The surface that the binder covers on this target, a nuclear pore complex subunit from Bacteroidota, is made of two helical stretches and their adjoining loops. One stretch is rich in aspartate and glutamate, and several tyrosines and phenylalanines lie nearby. The binder is a nanobody that meets this surface with its CDR2 and CDR3 loops.

Target sequence: METIEIVGTNKSPFVKFDAEVGLIEIKGRSAIENTIEFYKPLVEWISLYRSSPKASTEIKIYLEYFNTATSKCLTDLFKEIDALFKDGYQVNFNWYYEDEDILESGQDYQSFLKVPFNMVELEIAD

Starting binder sequence: QVQLVETGGGLVQTGGSLRLSCKASGRPLSRYTMGWFRQAPGKERDFVAKISALRGRETYADSVKGRFTISRDNASNMVYLLMNNLKPEDTAVYYCAAVSAPVGVGRRAEDYEYWGQGTQVTVSS

Structure prediction before any mutation:
Amino acid sequence: METIEIVGTNKSPFVKFDAEVGLIEIKGRSAIENTIEFYKPLVEWISLYRSSPKASTEIKIYLEYFNTATSKCLTDLFKEIDALFKDGYQVNFNWYYEDEDILESGQDYQSFLKVPFNMVELEIAD
Amino acid sequence: QVQLVETGGGLVQTGGSLRLSCKASGRPLSRYTMGWFRQAPGKERDFVAKISALRGRETYADSVKGRFTISRDNASNMVYLLMNNLKPEDTAVYYCAAVSAPVGVGRRAEDYEYWGQGTQVTVSS
């Protein structure tokens, strides 16, 4: 499968999806105007990855900011990851957060998905 | 399909208190993050407070922390904003807003799907 790598901007996240090692990573800020156009190919990539996945897949979600439009698109994306977990594969889902708004969103996703989230607090050095 | 009606606004002296109420109808509030926003003349709608759908976590703008309290009663489909130690700069139209969880950061007006008509709060010197 083709690796996806997208350079982040102040409105769109860095993305790295690598089927060779089993990595799904989204990092940065998501406040994109055409949110569906950005996330639809990512959802489709995960759907295809599920046909021949690695035994263990590492999920790294570190969004310092995202709007509600992104939140709706992420629902579809995370349901594909949940389906991978339900298929019996190991999924290490890491939800990184710096503030309570991001933590709360991760807890909301976890409330209706079967895959367990590892909630990872990022500390700011004094 | 969610209708929101705010009540409880009015005129109050500096240092006074008001309690705003927001009655929701159409759907149960249990799956909605509820927020309060305010708009002063010539300004945009600014975030005041929100309360999360599932865990009831309260979040406040820095300018109101320690003075305002948001709460919800899902059984009566009500959301409240208790405003203590009011200042003239709190003068605004206050709006109740709702959005289904998950919401992302949820601190901007454009993140919210449903809005009330607003209630005026005026704080006199």

Residues are numbered sequentially along each chain, with no antibody numbering scheme. Every structure and effect described here is computed, not measured. Each trial edits the running best, which at first is the starting design.

The first trial is L54A/R107W. Binder L54 in CDR2 rests against target D108, and binder R107 in CDR3 forms a salt bridge with target D101. The L54A/R107W form of the binder is predicted to grip the target far less tightly. No reliable pose emerges. Trading a paired charge for a bulky indole is a plausible cause, but the two edits cannot be separated.

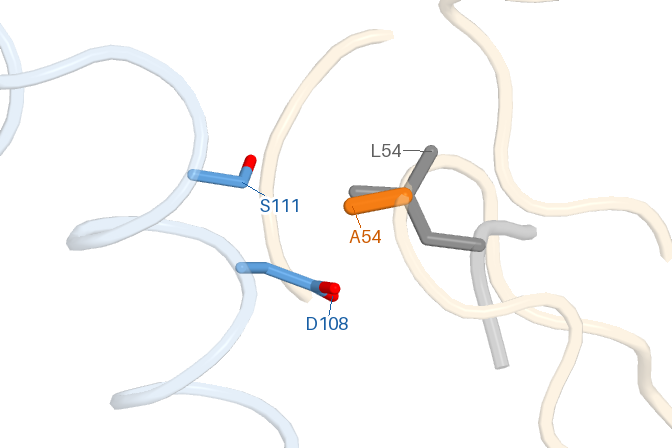
L54A near target D108 and S111, with the old side chain gray, the new one orange and target residues blue. Here and below, any dashes link polar atoms that lie close in one sampled model; the description keeps to bonds found in a majority of the models.

V105Q changes a CDR3 valine that lies against target Y65 and makes a backbone-to-backbone hydrogen bond with target F66. Predicted binding after V105Q is stronger, and the edit is carried forward. The glutamine gives up the F66 bond but hydrogen-bonds to target D99 and the backbone of E64, and rests against target D101 and I102. Its longer, polar side chain probably reaches partners that valine cannot.

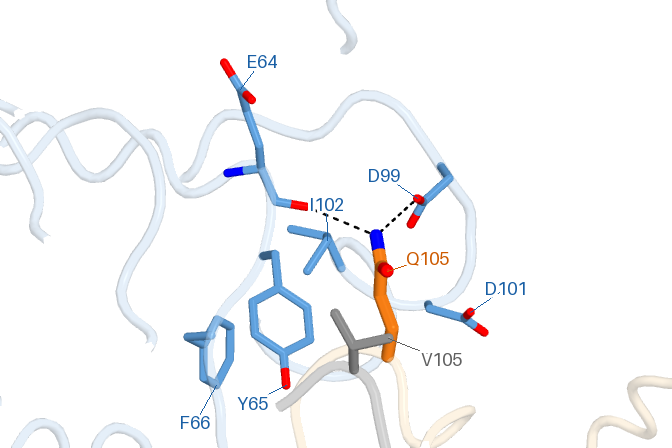
V105Q with target E64, Y65, F66, D99, D101 and I102.

T33N alters a CDR1 threonine that has no lasting contact with the target. On this prediction, T33N would make binding stronger, so it joins the running best. The asparagine has no lasting contact either, and the interface offers no explanation for the gain.

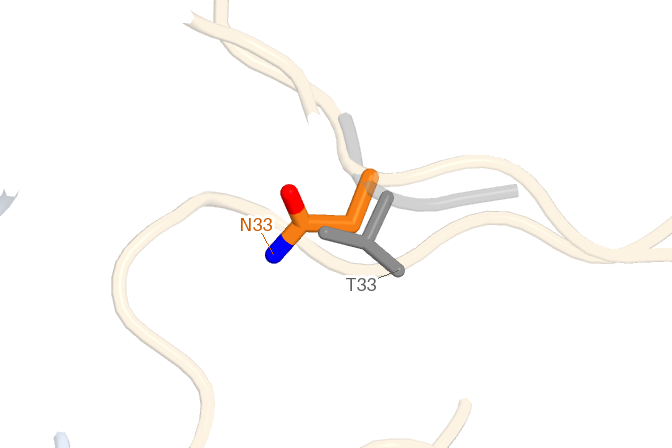
T33N, with no target residue close enough to be drawn.

R31I/A101P combines a CDR1 arginine that does not engage the target with a CDR3 alanine that grazes target D108. This form of the binder is predicted to grip more tightly, and both edits are kept. Neither new residue adds a contact, though binder D111 gains a hydrogen bond to the backbone of target T68, while binder L54 and G104 loosen their contacts. Proline may stiffen CDR3 in a useful shape, but the gain could come from either edit.

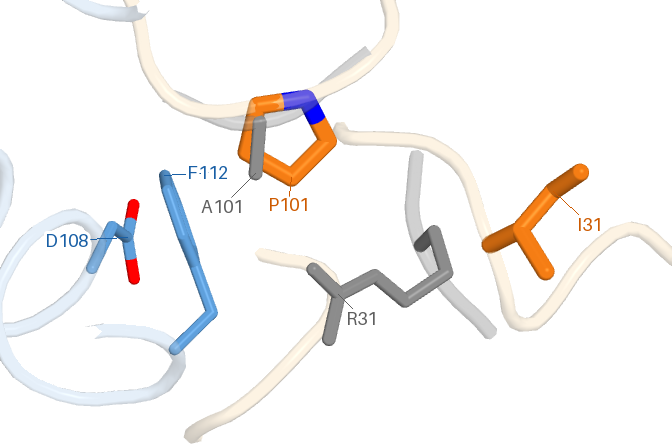
A101P and R31I, with target D108 and F112.

G104E puts a side chain on a CDR3 glycine that brushes target F66, D101 and S105. Modelled binding after G104E is far weaker. The new glutamate presses against target Y65, F66 and I102, with its charge close to target D99. Binder Q105 loses its hold on target E64 and I102, which suggests that the glutamate crowds its neighbor, perhaps with charge repulsion as an added cost.

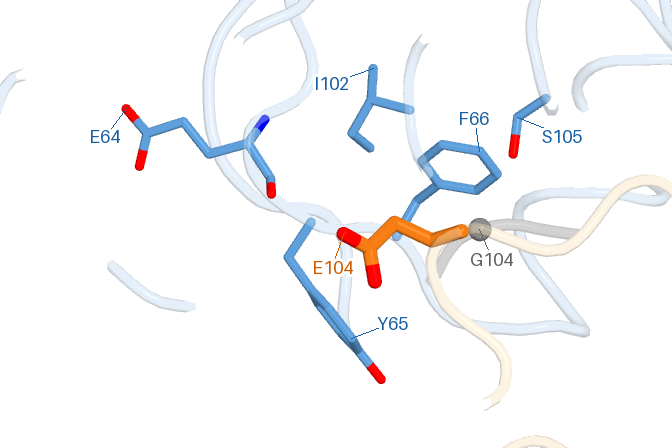
G104E with target E64, Y65, F66, I102 and S105.

K50G/D111E edits a CDR2 lysine that pairs with target D101 and a CDR3 aspartate that hydrogen-bonds with target T68. On this prediction, the pair would make binding far weaker. Glycine loses the salt bridge, and the longer glutamate still bonds to T68 but without the earlier backbone interactions. Either loss could be responsible.

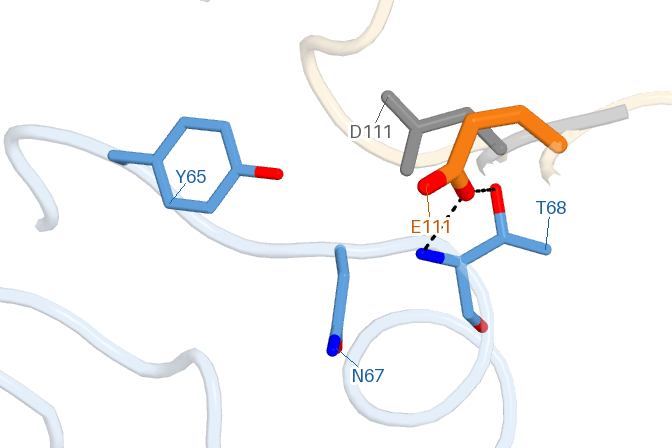
D111E with target Y65, N67 and T68.

P102N replaces a CDR3 proline that nestles against target D108, Y109 and F112 while its backbone hydrogen-bonds to target S71. The P102N form is expected to grip far less tightly. Asparagine keeps the Y109 contact and bonds to D108 through its backbone, but loses F112 and S71. A flexible, polar residue seems a poor substitute for a rigid, nonpolar ring against these aromatics.

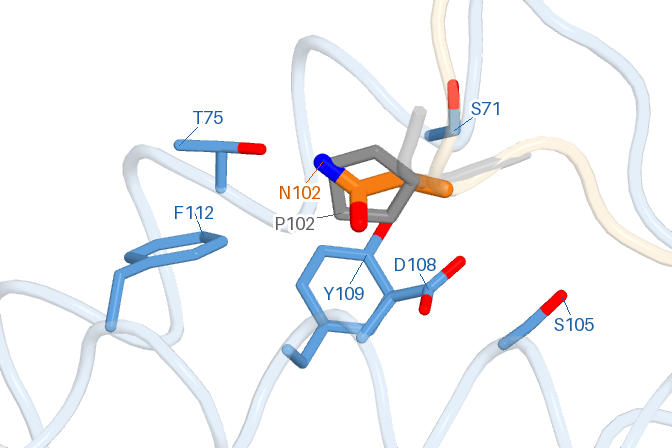
P102N with target S71, D108, Y109 and F112.

G104Y returns to the binder glycine lying lightly against target F66, D101 and S105. Computed binding after G104Y is much weaker. Tyrosine settles against target Y65, F66 and I102, and binder Q105 is displaced from target E64, Y65 and I102. Since a neutral side chain does much what glutamate does, lack of room is the likelier common cause.

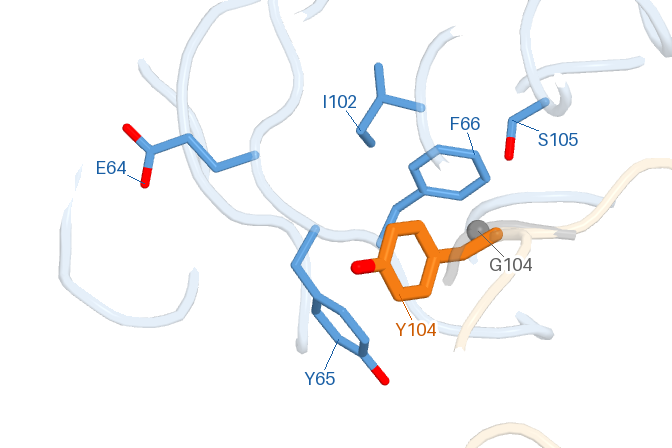
G104Y with target E64, Y65, F66, I102 and S105.

P102Y sets an aromatic ring where the binder proline meets target D108, Y109 and F112. On this prediction, P102Y would weaken binding greatly. The variant cannot be placed on the target with confidence, so its contacts are unknown. Tyrosine may be too large for the site, and it also lacks proline's backbone constraint.

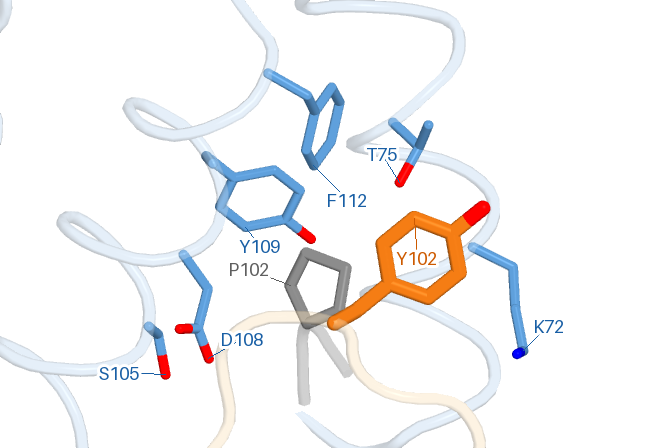
P102Y laid onto the earlier design's pose, near target K72, T75, D108, Y109 and F112.

Q105V/R108E restores valine where binder Q105 now touches target E64, Y65, D101 and I102, and reverses the charge of a CDR3 arginine that skims target Y65. This form is predicted to grip less tightly. Valine regains its backbone bond with target F66 but loses E64 and I102. That agrees with the earlier preference for glutamine, although an added acid near an acidic target may also contribute.

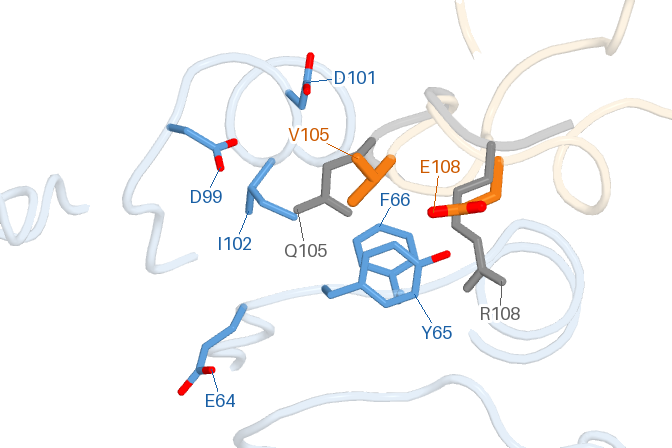
Q105V and R108E with target E64, Y65, F66, D99, D101 and I102.

R57Q changes a CDR2 arginine that forms salt bridges with target E100, D101 and E104. Predicted binding after R57Q is weaker. Glutamine only leans on target E104, and the likely cost is the positive charge that matched this cluster of carboxylates.

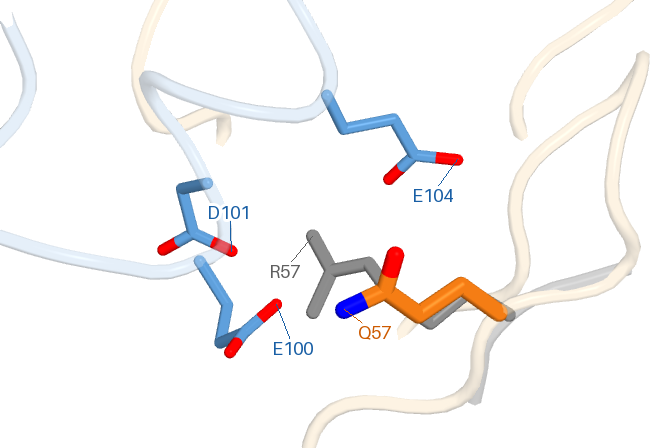
R57Q with target E100, D101 and E104.

P101G/V103F edits both neighbors of binder P102. Binder P101 grazes target D108, and the backbone of binder V103 hydrogen-bonds to target S105. On this prediction, the pair would make binding far weaker. Glycine has no lasting contact, while phenylalanine lies against target T68 and its backbone bonds to target S71 instead. Added flexibility, added bulk or both may reseat the loop.

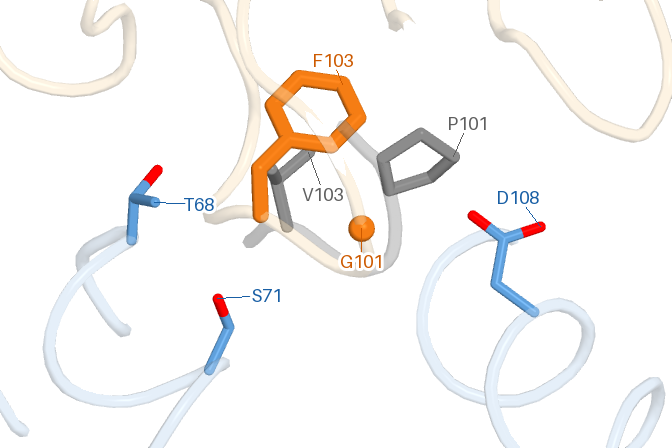
V103F and P101G with target T68, S71 and D108.

V99Y enlarges a valine near the start of CDR3 that only brushes target T68. The V99Y form is predicted to grip much less tightly. Tyrosine engages T68 no more than valine does, but binder R55, P102 and Q105 lose interactions with target E104, S71 and D101, respectively. Although other contacts form, the larger ring probably disturbs the fit indirectly.

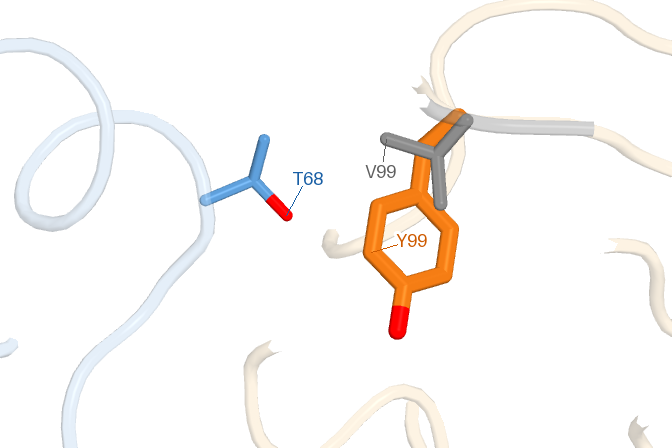
V99Y with target T68.

P102L offers another nonpolar residue in place of the binder proline that touches target S71, D108, Y109 and F112. Modelled binding after P102L is far weaker. Leucine still lies against D108, Y109 and F112, but the backbone bond to S71 is gone, as is the salt bridge from binder R55 to target E104. Taken with asparagine and tyrosine, this suggests that proline's shape and backbone geometry matter beyond its nonpolar character.

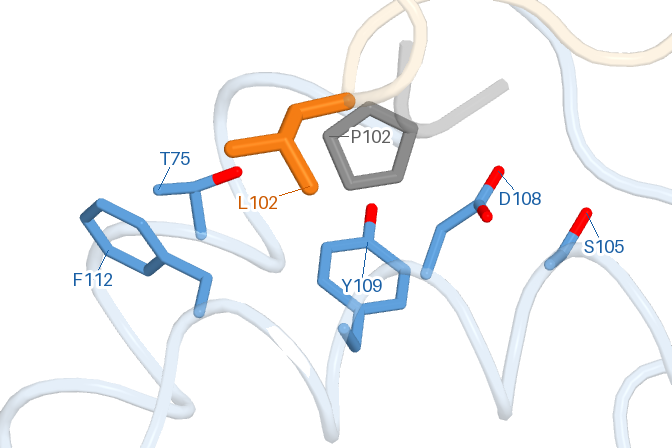
P102L with target T75, S105, D108, Y109 and F112.

P101K/V103G replaces the binder proline that skims target D108 and the binder valine whose backbone bonds to target S105. On this prediction, the edits would make binding far weaker. There is no dependable pose to inspect. Both edits free the backbone, so a slacker CDR3 is one possible reason.

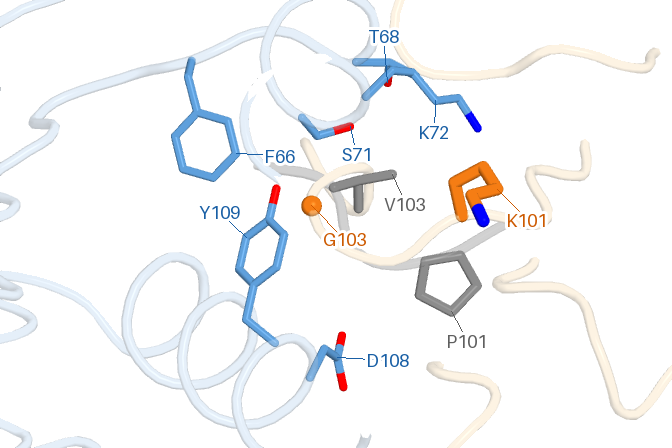
V103G and P101K laid onto the earlier design's pose, near target F66, T68, S71, K72, D108 and Y109.

V103E/D111G changes two CDR3 residues that hydrogen-bond to target S105 and T68, respectively. This form is expected to grip far less tightly. Its placement on the target is uncertain. The glutamate may be repelled by the acidic helix, or the glycine may release T68, and the trial cannot distinguish the two.

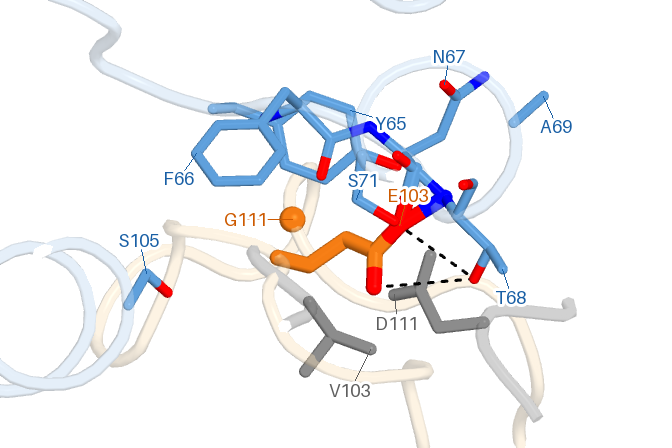
V103E and D111G with target Y65, F66, N67, T68, S71 and S105.

R57H revisits the binder arginine that bridges target E100, D101 and E104. Computed binding after R57H is weaker. Like glutamine, histidine rests against target E104 and makes none of the salt bridges. Being shorter and mostly uncharged at neutral pH, it probably falls short for the same reason.

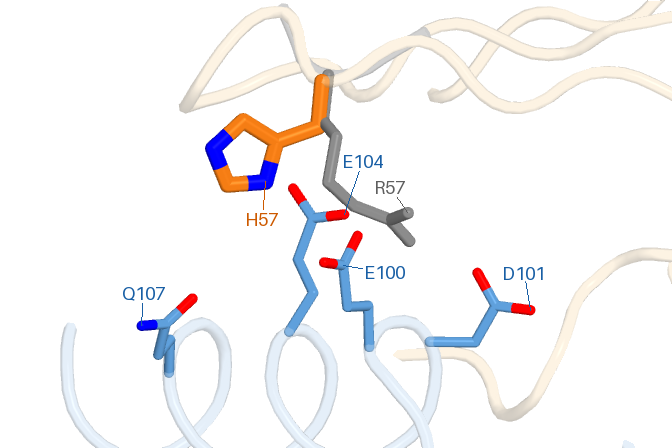
R57H with target E100, D101, E104 and Q107.

L54H changes a CDR2 leucine that, in the running best, only brushes target D108 and S111. On this prediction, L54H would make binding about the same, and the edit is not kept. Histidine also just grazes D108, as might be expected of a position at the rim of the interface.

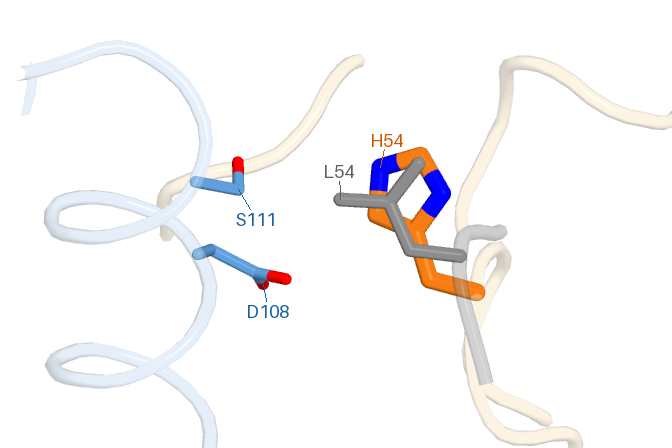
L54H with target D108 and S111.

The best design overall carries R31I/T33N/A101P/V105Q. It is predicted to bind far more strongly than the starting design, and its interface is modelled with confidence.

Final binder sequence: QVQLVETGGGLVQTGGSLRLSCKASGRPLSIYNMGWFRQAPGKERDFVAKISALRGRETYADSVKGRFTISRDNASNMVYLLMNNLKPEDTAVYYCAAVSPPVGQGRRAEDYEYWGQGTQVTVSS

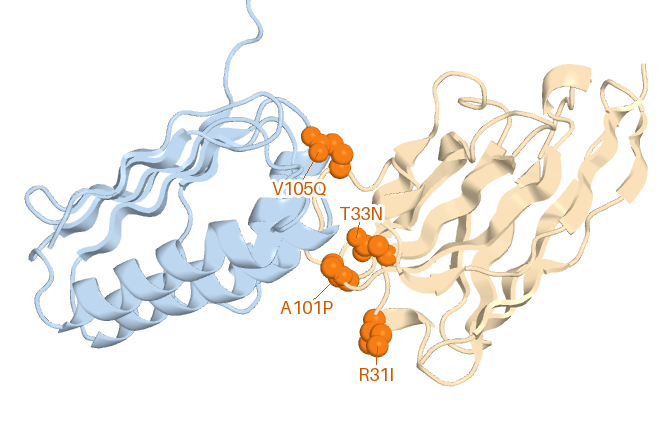
The whole final complex, with the target pale blue, the binder pale orange and side chains that differ from the start as orange spheres.

Against this target, the predictions favor long, positively charged side chains facing the acidic helix. Binder R57 spans target E100, D101 and E104, and neither glutamine nor histidine matches it. Binder K50 and R107 pair with target D101, and binder R55 with target E104 and D108. Further links run from binder S52 to target E104, binder D111 to target T68 and binder E113 to target K72. Apart from R57, none of these residues is edited alone, so the case for keeping them rests mainly on their modelled contacts.

In CDR3, the predictions favor a compact, constrained loop: proline at binder position 102 against target Y109 and F112, glycine at 104 where room appears scarce, and glutamine at 105 reaching target E64, Y65, D101 and I102. They also favor leaving binder V99, P101 and V103 in place, though the evidence for the latter two comes from paired edits. Binder N33 helps for no visible reason, and binder position 54 tolerates histidine. The changes to avoid are replacing binder P102, adding bulk at binder positions 99 or 104, and removing the positive charge at 57.